# A nanobody against a Candidatus Daviesbacteria plasmid stabilization protein

The target is a plasmid stabilization protein from Candidatus Daviesbacteria.

Target sequence: MYQISFSRNALKSLKKFPVADQIRIKKVFQKIKENPFSLDVKKLGSPHKTSHRIRTGSYRIFLDIDATSKVILVADIIRRTTPTYH

Starting nanobody, numbered sequentially along the chain: QVQLAETGGGLVQPGGARTLSCAASESSSDILFMGWYRQAPGKPRELVAEITFAGATLYGDSLKGRFTISRDNAANTVNLQMNNLAPEDTALYYCNAWFVRDGLLYDYWGQGTQVTVSS

Structure prediction before any mutation:
């Protein structure tokens, strides 16, 4: 099972999201703790800041995964919002 | 290391009420979530209720407004008030808490407390 760590920015962002989205993201973290590759995890190359990314709804979760130490750093969580117009 | 202590389980008659409590053994750091899950024999564990650090709540779909989660800030405790209990509410009820301390996530589960609604 992996240990999850949050960057300061990721934690601050998570706390500001709507509660239903916070709980959806919690479920993502529960799954990646057990197996980070159980979800559609995309490995990222240069020039990205982190090694991996997960999508969930309108959110992008950027991760550094260390399989040797079994540590996942949640470096950032970004909400991509597109205005919905009629 | 944080431990979660559930209390309030037991045998209850149909239509009855019961309050579950979960107390964390250590306090006050950034609790992101506390809540209740349940698991009946042969069924997957399901969300009952969750409360965020800001006091916002989310309930599982099957509860039909019969359950209320609340938080006691001073005691680092969450309570689950369960009303109009029915045999389908019979399950092992687990407290879950997420803490972040020094950037590290700690995901703690209680041992569970049994609620049995007699038929």
């Amino acid at each position: 099972m992996y240990q999850i760590s949050f960057s300061r920015n990721a934690l601050k962002s998570l706390k500001k999201f709507p509660v239903a989205d916070q709980i959806r993201i919690k479920k993502v973290f529960q799954k990646i703790k057990e197996n980070p590759f159980s979800l559609d995890v995309k490995k990222l190359g240069s020039p990205h800041k982190t090694s991996h990314r997960i999508r969930t709804g309108s959110y992008r979760i950027f991760l550094d995964i260390d399989a040797t130490s079994k540590v996942i750093l949640v470096a950032d969580i970004i909400r991509r919002t597109t205005p919905t117009y009629h | 290391q944080v431990q979660l202590a559930e209390t309030g389980g037991g045998l209850v008659q149909p239509g009855g009420a019961r309050t579950l409590s979960c107390a964390a053994s250590e306090s006050s750091s950034d609790i992101l979530f506390m809540g209740w899950y349940r698991q009946a024999p042969g069924k997957p564990r399901e969300l009952v209720a969750e409360i965020t650090f800001a006091g916002a709540t989310l309930y599982g779909d099957s509860l039909k407004g019969r359950f209320t989660i609340s938080r006691d800030n001073a005691a680092n405790t969450v309570n689950l008030q369960m009303n109009n209990l029915a045999p389908e509410d019979t399950a092992l009820y687990y407290c879950n808490a997420w803490f972040v301390r020094d950037g590290l996530l700690y995901d703690y589960w209680g041992q569970g407390t049994q609620v049995t609604v007699s038929s």

Every structure and binding change here is a computed prediction, and none has been measured.

## The target's strand and the loops near it

How would the swap L105I change the binder's engagement with the target? It is predicted to weaken engagement relative to the template, the best design so far. In CDR3, L105 hydrogen-bonds through the backbone with target Q3 and I4 and rests against I4 and F6. With isoleucine, no reliable complex emerges. Branching close to the backbone may suit this site poorly.

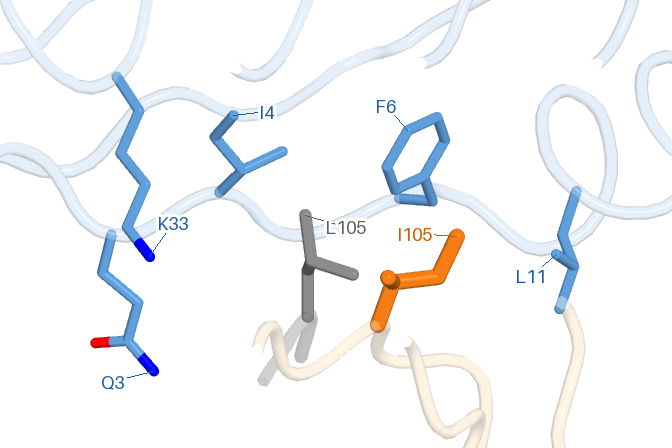
L105I beside target Q3, I4 and F6, with the old side chain gray, the new one orange and target residues blue. The close-ups each come from a single predicted structure, whose polar contacts are dashed; only those that persist from model to model count as bonds in the text.

Would F53L, in CDR2, tighten or loosen the grip on the target? Likely neither, by the prediction. Neither side chain holds a lasting contact, so there seems little to lose. Binder E50 stops leaning on target K26, at no evident cost.

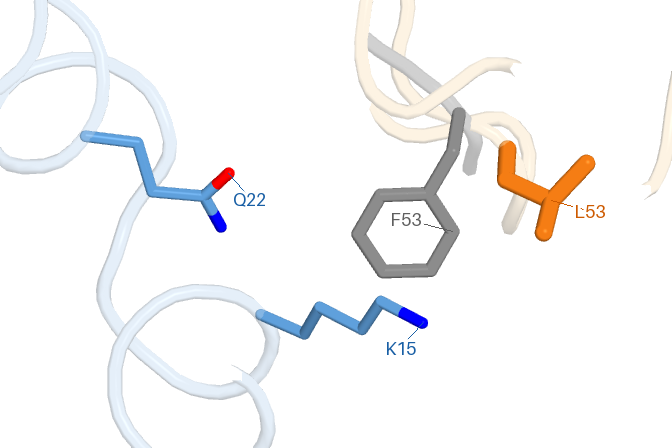
F53L with target K15 and Q22.

Suppose G103H is introduced in CDR3: is binding predicted to drop? No, it stays about level. The backbone hydrogen bond with target F6 survives, and histidine adds hydrogen bonds to S5 and F6 and contact with R8. Binder L104 also reaches target Q3. These additions bring no clear benefit, and glycine stays.

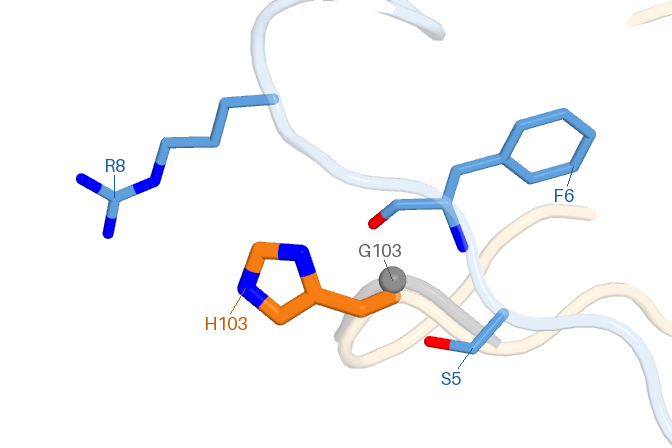
G103H with target S5, F6 and R8.

Is the CDR3 swap W98Y expected to enhance affinity, reduce it or be neutral? It is expected to reduce it. W98 lies across K26, F29 and Q30 on a target helix, and the tyrosine variant cannot be placed with confidence. A single ring may be too small to cover that surface.

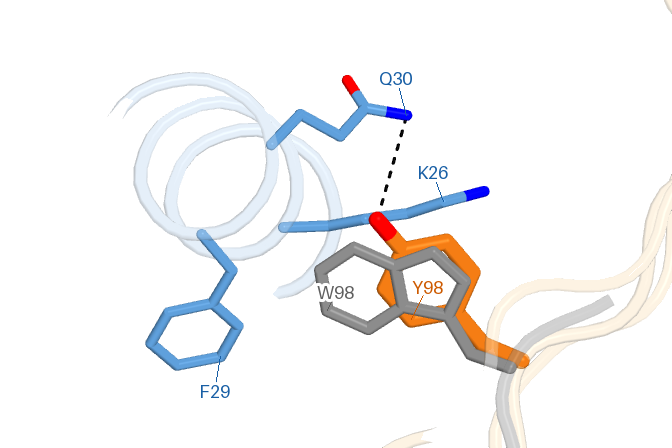
W98Y with target K26, F29 and Q30.

Should L105S be avoided? Yes, predicted binding drops, and the binding arrangement becomes uncertain. Serine could in principle make the same backbone bonds, but it lacks leucine's hydrophobic bulk against target I4 and F6. Together with isoleucine, this suggests that both size and shape matter.

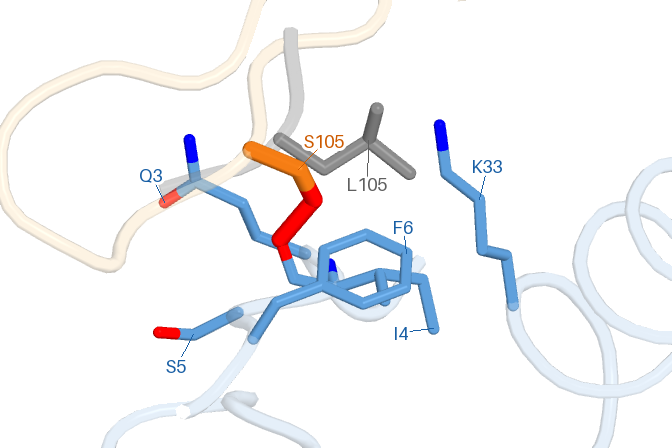
L105S with target Q3, I4, S5, F6 and K33.

## The helical face from V19 to Q30

Is L58I, in CDR2, better, worse or a tie? It is a predicted tie. Isoleucine meets target I23 just as leucine does. The exchange that costs binding at position 105 is tolerated here, perhaps because this contact demands less precise shape.

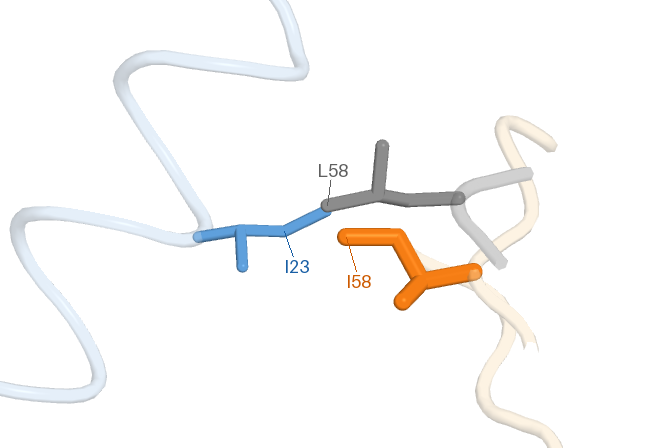
L58I with target I23.

How would F33P, in CDR1, change engagement? It leaves predicted engagement about the same. F33 sits against target Q22, I23 and K26, whereas proline only grazes Q22. Binder E50 and W98 lose some contact with target K26 and Q30, respectively. Meanwhile, binder D30 gains contact with target K15, and binder L58 with A20, which may compensate.

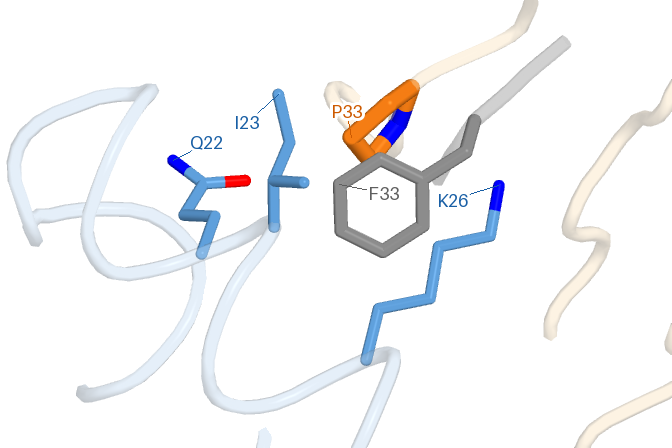
F33P with target Q22, I23 and K26.

Would F33R tighten or loosen the grip? It is predicted to loosen it greatly, leaving no dependable model of the complex. Since proline is tolerated, losing the ring is unlikely to be the whole cause. More plausibly, arginine brings an unwelcome positive charge beside target I23 and K26.

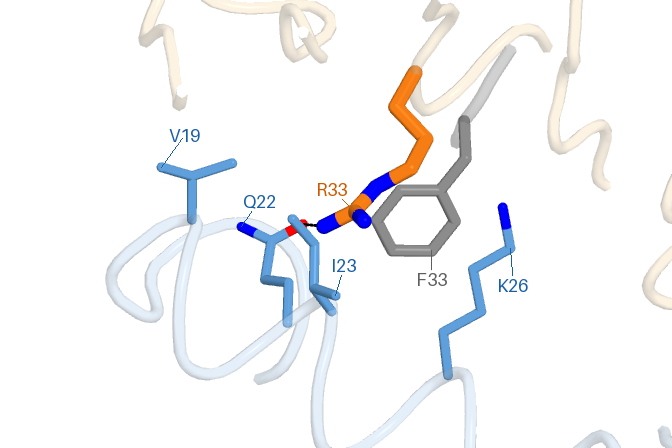
F33R with target V19, Q22, I23 and K26.

If L58K is introduced, is binding predicted to drop? Yes, and the binder's placement becomes doubtful. Leucine offers target I23 a nonpolar partner. Lysine puts a positive charge by that hydrophobic side chain, on a helix already rich in basic residues, which probably explains why it fares worse than isoleucine.

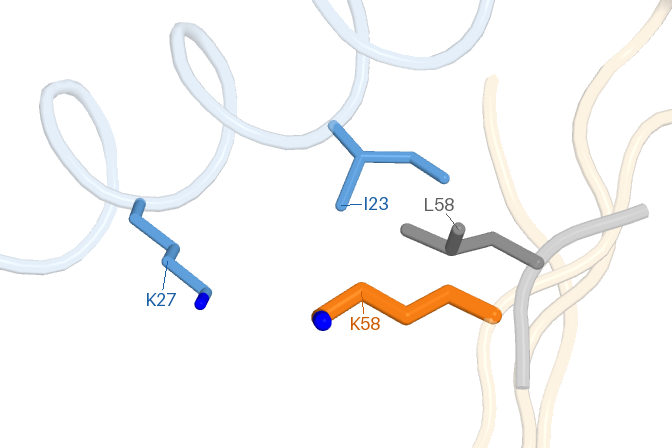
L58K with target I23 and K27.

Would W98R enhance affinity, reduce it or be neutral? It reduces predicted affinity sharply, and no trustworthy arrangement is found. The broad ring that covers target K26, F29 and Q30 gives way to a flexible, charged chain. Repulsion from K26 may compound the loss of surface.

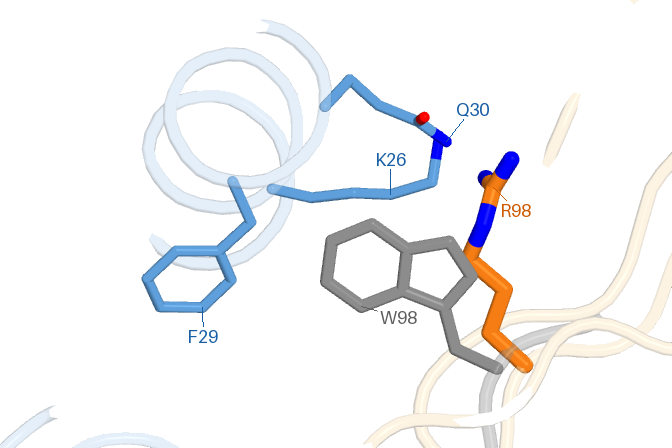
W98R with target K26, F29 and Q30.

Should T52I, in CDR2, be avoided? No, it gives a large predicted boost. Threonine touches only target V19, while isoleucine extends to Q22 and I23 too. Replacing a hydroxyl with more hydrocarbon seems to suit this largely nonpolar patch. Binder Y37, in the framework, also gains a hydrogen bond to target K26. T52I joins the template.

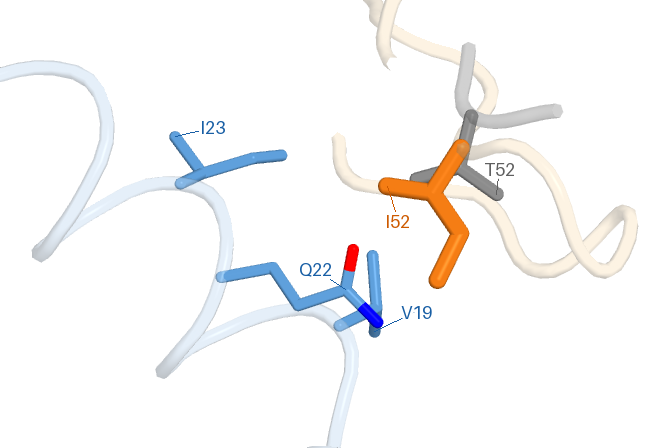
T52I with target V19, Q22 and I23.

## The surfaces around R8, K15 and F29

Is G103L better, worse or a tie? It is predicted to be better. Leucine preserves the backbone bond with target F6 and adds contact with R8, though binder I52 slips away from target I23. Histidine also reaches R8 without a gain, albeit on the earlier template, so that contact alone is not the explanation. An aliphatic side chain may better match arginine's hydrocarbon stem. This step is carried forward.

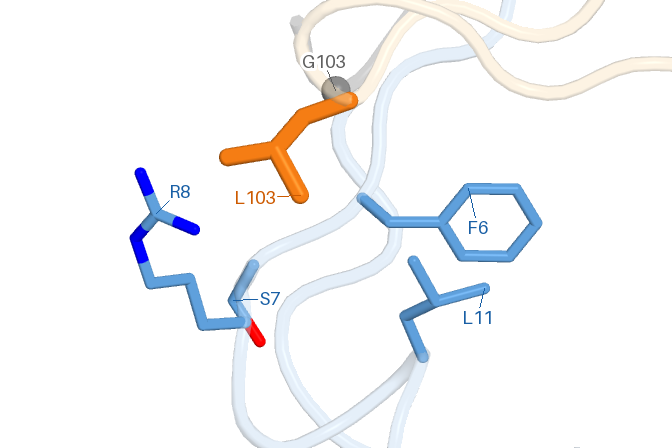
G103L with target F6, S7, R8 and L11.

How would F33W change engagement? It is predicted to strengthen it. Tryptophan keeps phenylalanine's contacts with target Q22, I23 and K26, extends to L14 and F29, and hydrogen-bonds to Q22. Binder W98 gains target K33 and binder L105 gains F29, while binder F53 loses a contact it has picked up with K15. The larger ring appears to fill space between the helices without adding charge. F33W enters the template.

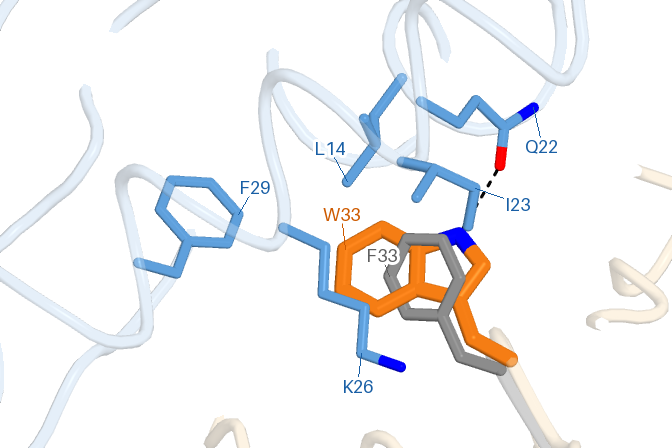
F33W with target L14, Q22, I23, K26 and F29.

Would L32M, in CDR1, tighten or loosen the grip? Probably neither, as modelled. Leucine now contacts only target K15, and methionine reaches L11 and L14 as well. However, binder W33 loses some contact with target Q22, so the changes may cancel. Leucine remains.

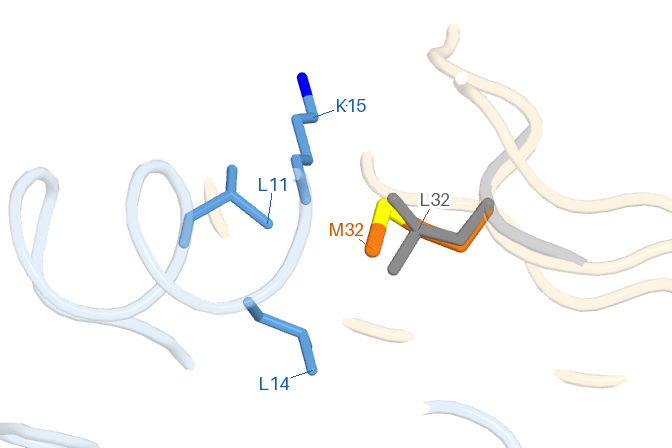
L32M with target L11, L14 and K15.

Suppose W98L is introduced: is binding predicted to drop? Yes, steeply. Tryptophan now spans target K26, F29, Q30 and K33, and leucine retains only K26. With tyrosine and arginine also falling short, the inference is that this site needs tryptophan's wide, flat surface and that hydrophobicity alone is insufficient.

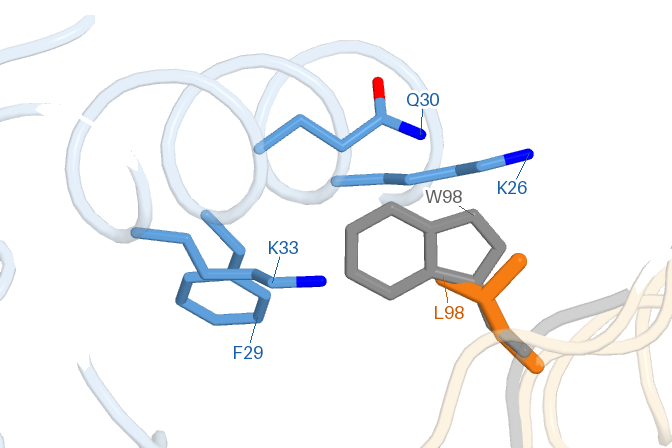
W98L with target K26, F29, Q30 and K33.

Is L58F likely to enhance affinity, reduce it or be neutral? The prediction is neutral. Phenylalanine covers the same target residues as leucine, A20 and I23, while binder W33 loses touch with I23. Position 58 seems to accept various hydrophobic shapes without rewarding extra bulk.

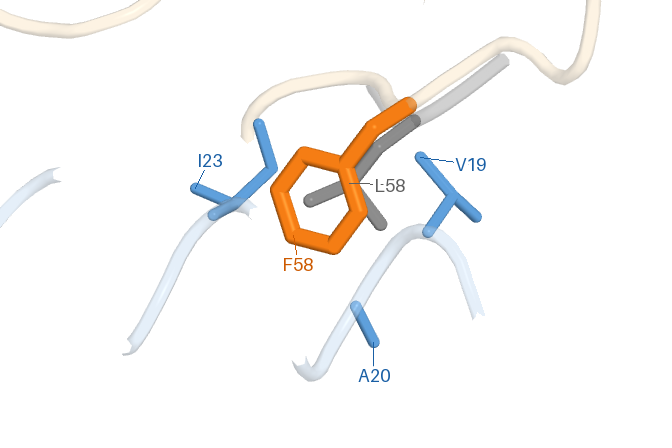
L58F with target V19, A20 and I23.

## The ends of CDR3 and CDR1

Should L105Y be avoided? Yes, predicted binding falls a long way. Tyrosine still meets target I4, F6 and F29 and keeps the backbone bond with I4, but the bond to Q3 goes. Binder W33 parts from target F29, binder I52 from Q22, and binder Y37 loses its hydrogen bond to K26. A new bond from binder D107 to target Q30 does not make up for this. The bulky ring may be nudging the whole interface out of position.

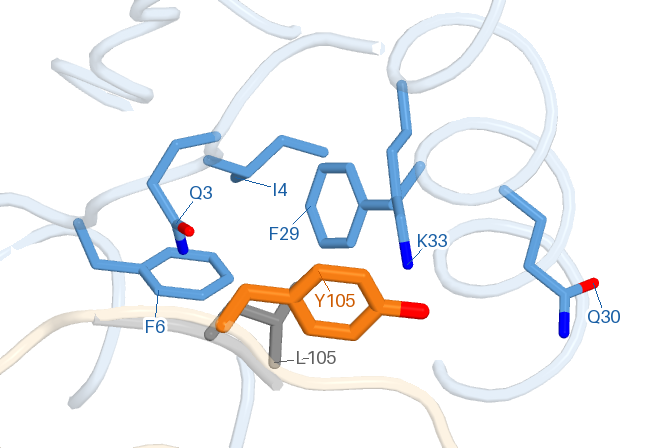
L105Y with target Q3, I4, F6, F29, Q30 and K33.

Is Y106S, next door in CDR3, better, worse or a tie? It is a computed tie. Tyrosine merely brushes target Q3, and serine makes no persistent contact. Unlike its neighbour, this side chain appears to contribute little.

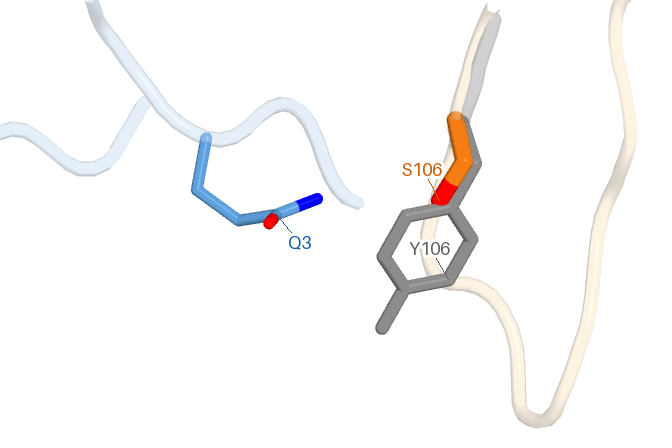
Y106S with target Q3.

How would D30L, in CDR1, change engagement? Predicted engagement is essentially unchanged. Aspartate forms a salt bridge with target K15, which leucine trades for nonpolar contact with L11 and K15. Binder F53 regains K15 as binder L32 lets go of it. The two ways of meeting this lysine seem comparable, and aspartate stays.

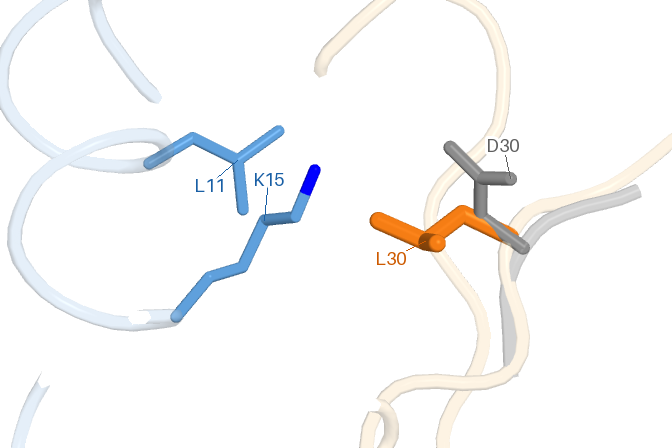
D30L with target L11 and K15.

## The whole interface

The best design carries T52I, G103L and F33W. It has a confidently modelled interface and is predicted to bind far better than the starting nanobody.

Final sequence: QVQLAETGGGLVQPGGARTLSCAASESSSDILWMGWYRQAPGKPRELVAEIIFAGATLYGDSLKGRFTISRDNAANTVNLQMNNLAPEDTALYYCNAWFVRDLLLYDYWGQGTQVTVSS

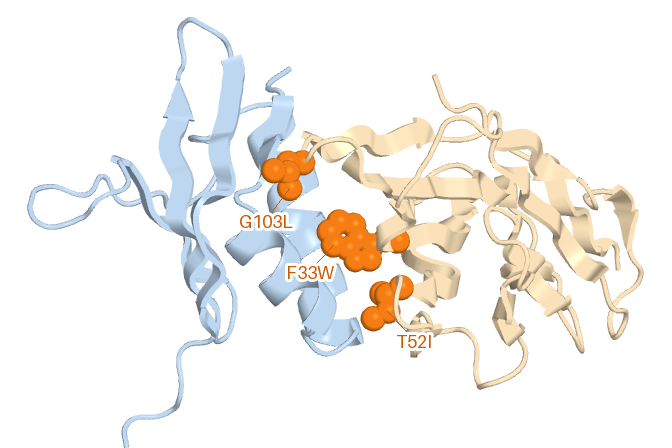
The final complex, with the target pale blue, the binder pale orange and the side chains that differ from the start as orange spheres.

What does this target want from a binder? Along its strand, the predictions favor CDR3 backbone bonds to target Q3, I4 and F6, with leucine at binder positions 103 and 105. Position 105 is exacting: isoleucine, serine and tyrosine all do worse.

On the helices, they favor tryptophan at binder 98 across target K26, F29, Q30 and K33, tryptophan at binder 33 reaching L14 and F29, and isoleucine at binder 52 against V19 and Q22. Position 58 needs a hydrophobic side chain, with some freedom of shape, while positions 30, 32, 53 and 106 tolerate the swaps tried.

In the modelled complex, target K26 is met by binder E50, Y37 and N96, and target K33 by binder D107, though no step tests those partners directly. The predictions argue against positive charge at binder positions 33, 58 and 98, against shrinking W98, and against assuming that more contacts must mean tighter binding.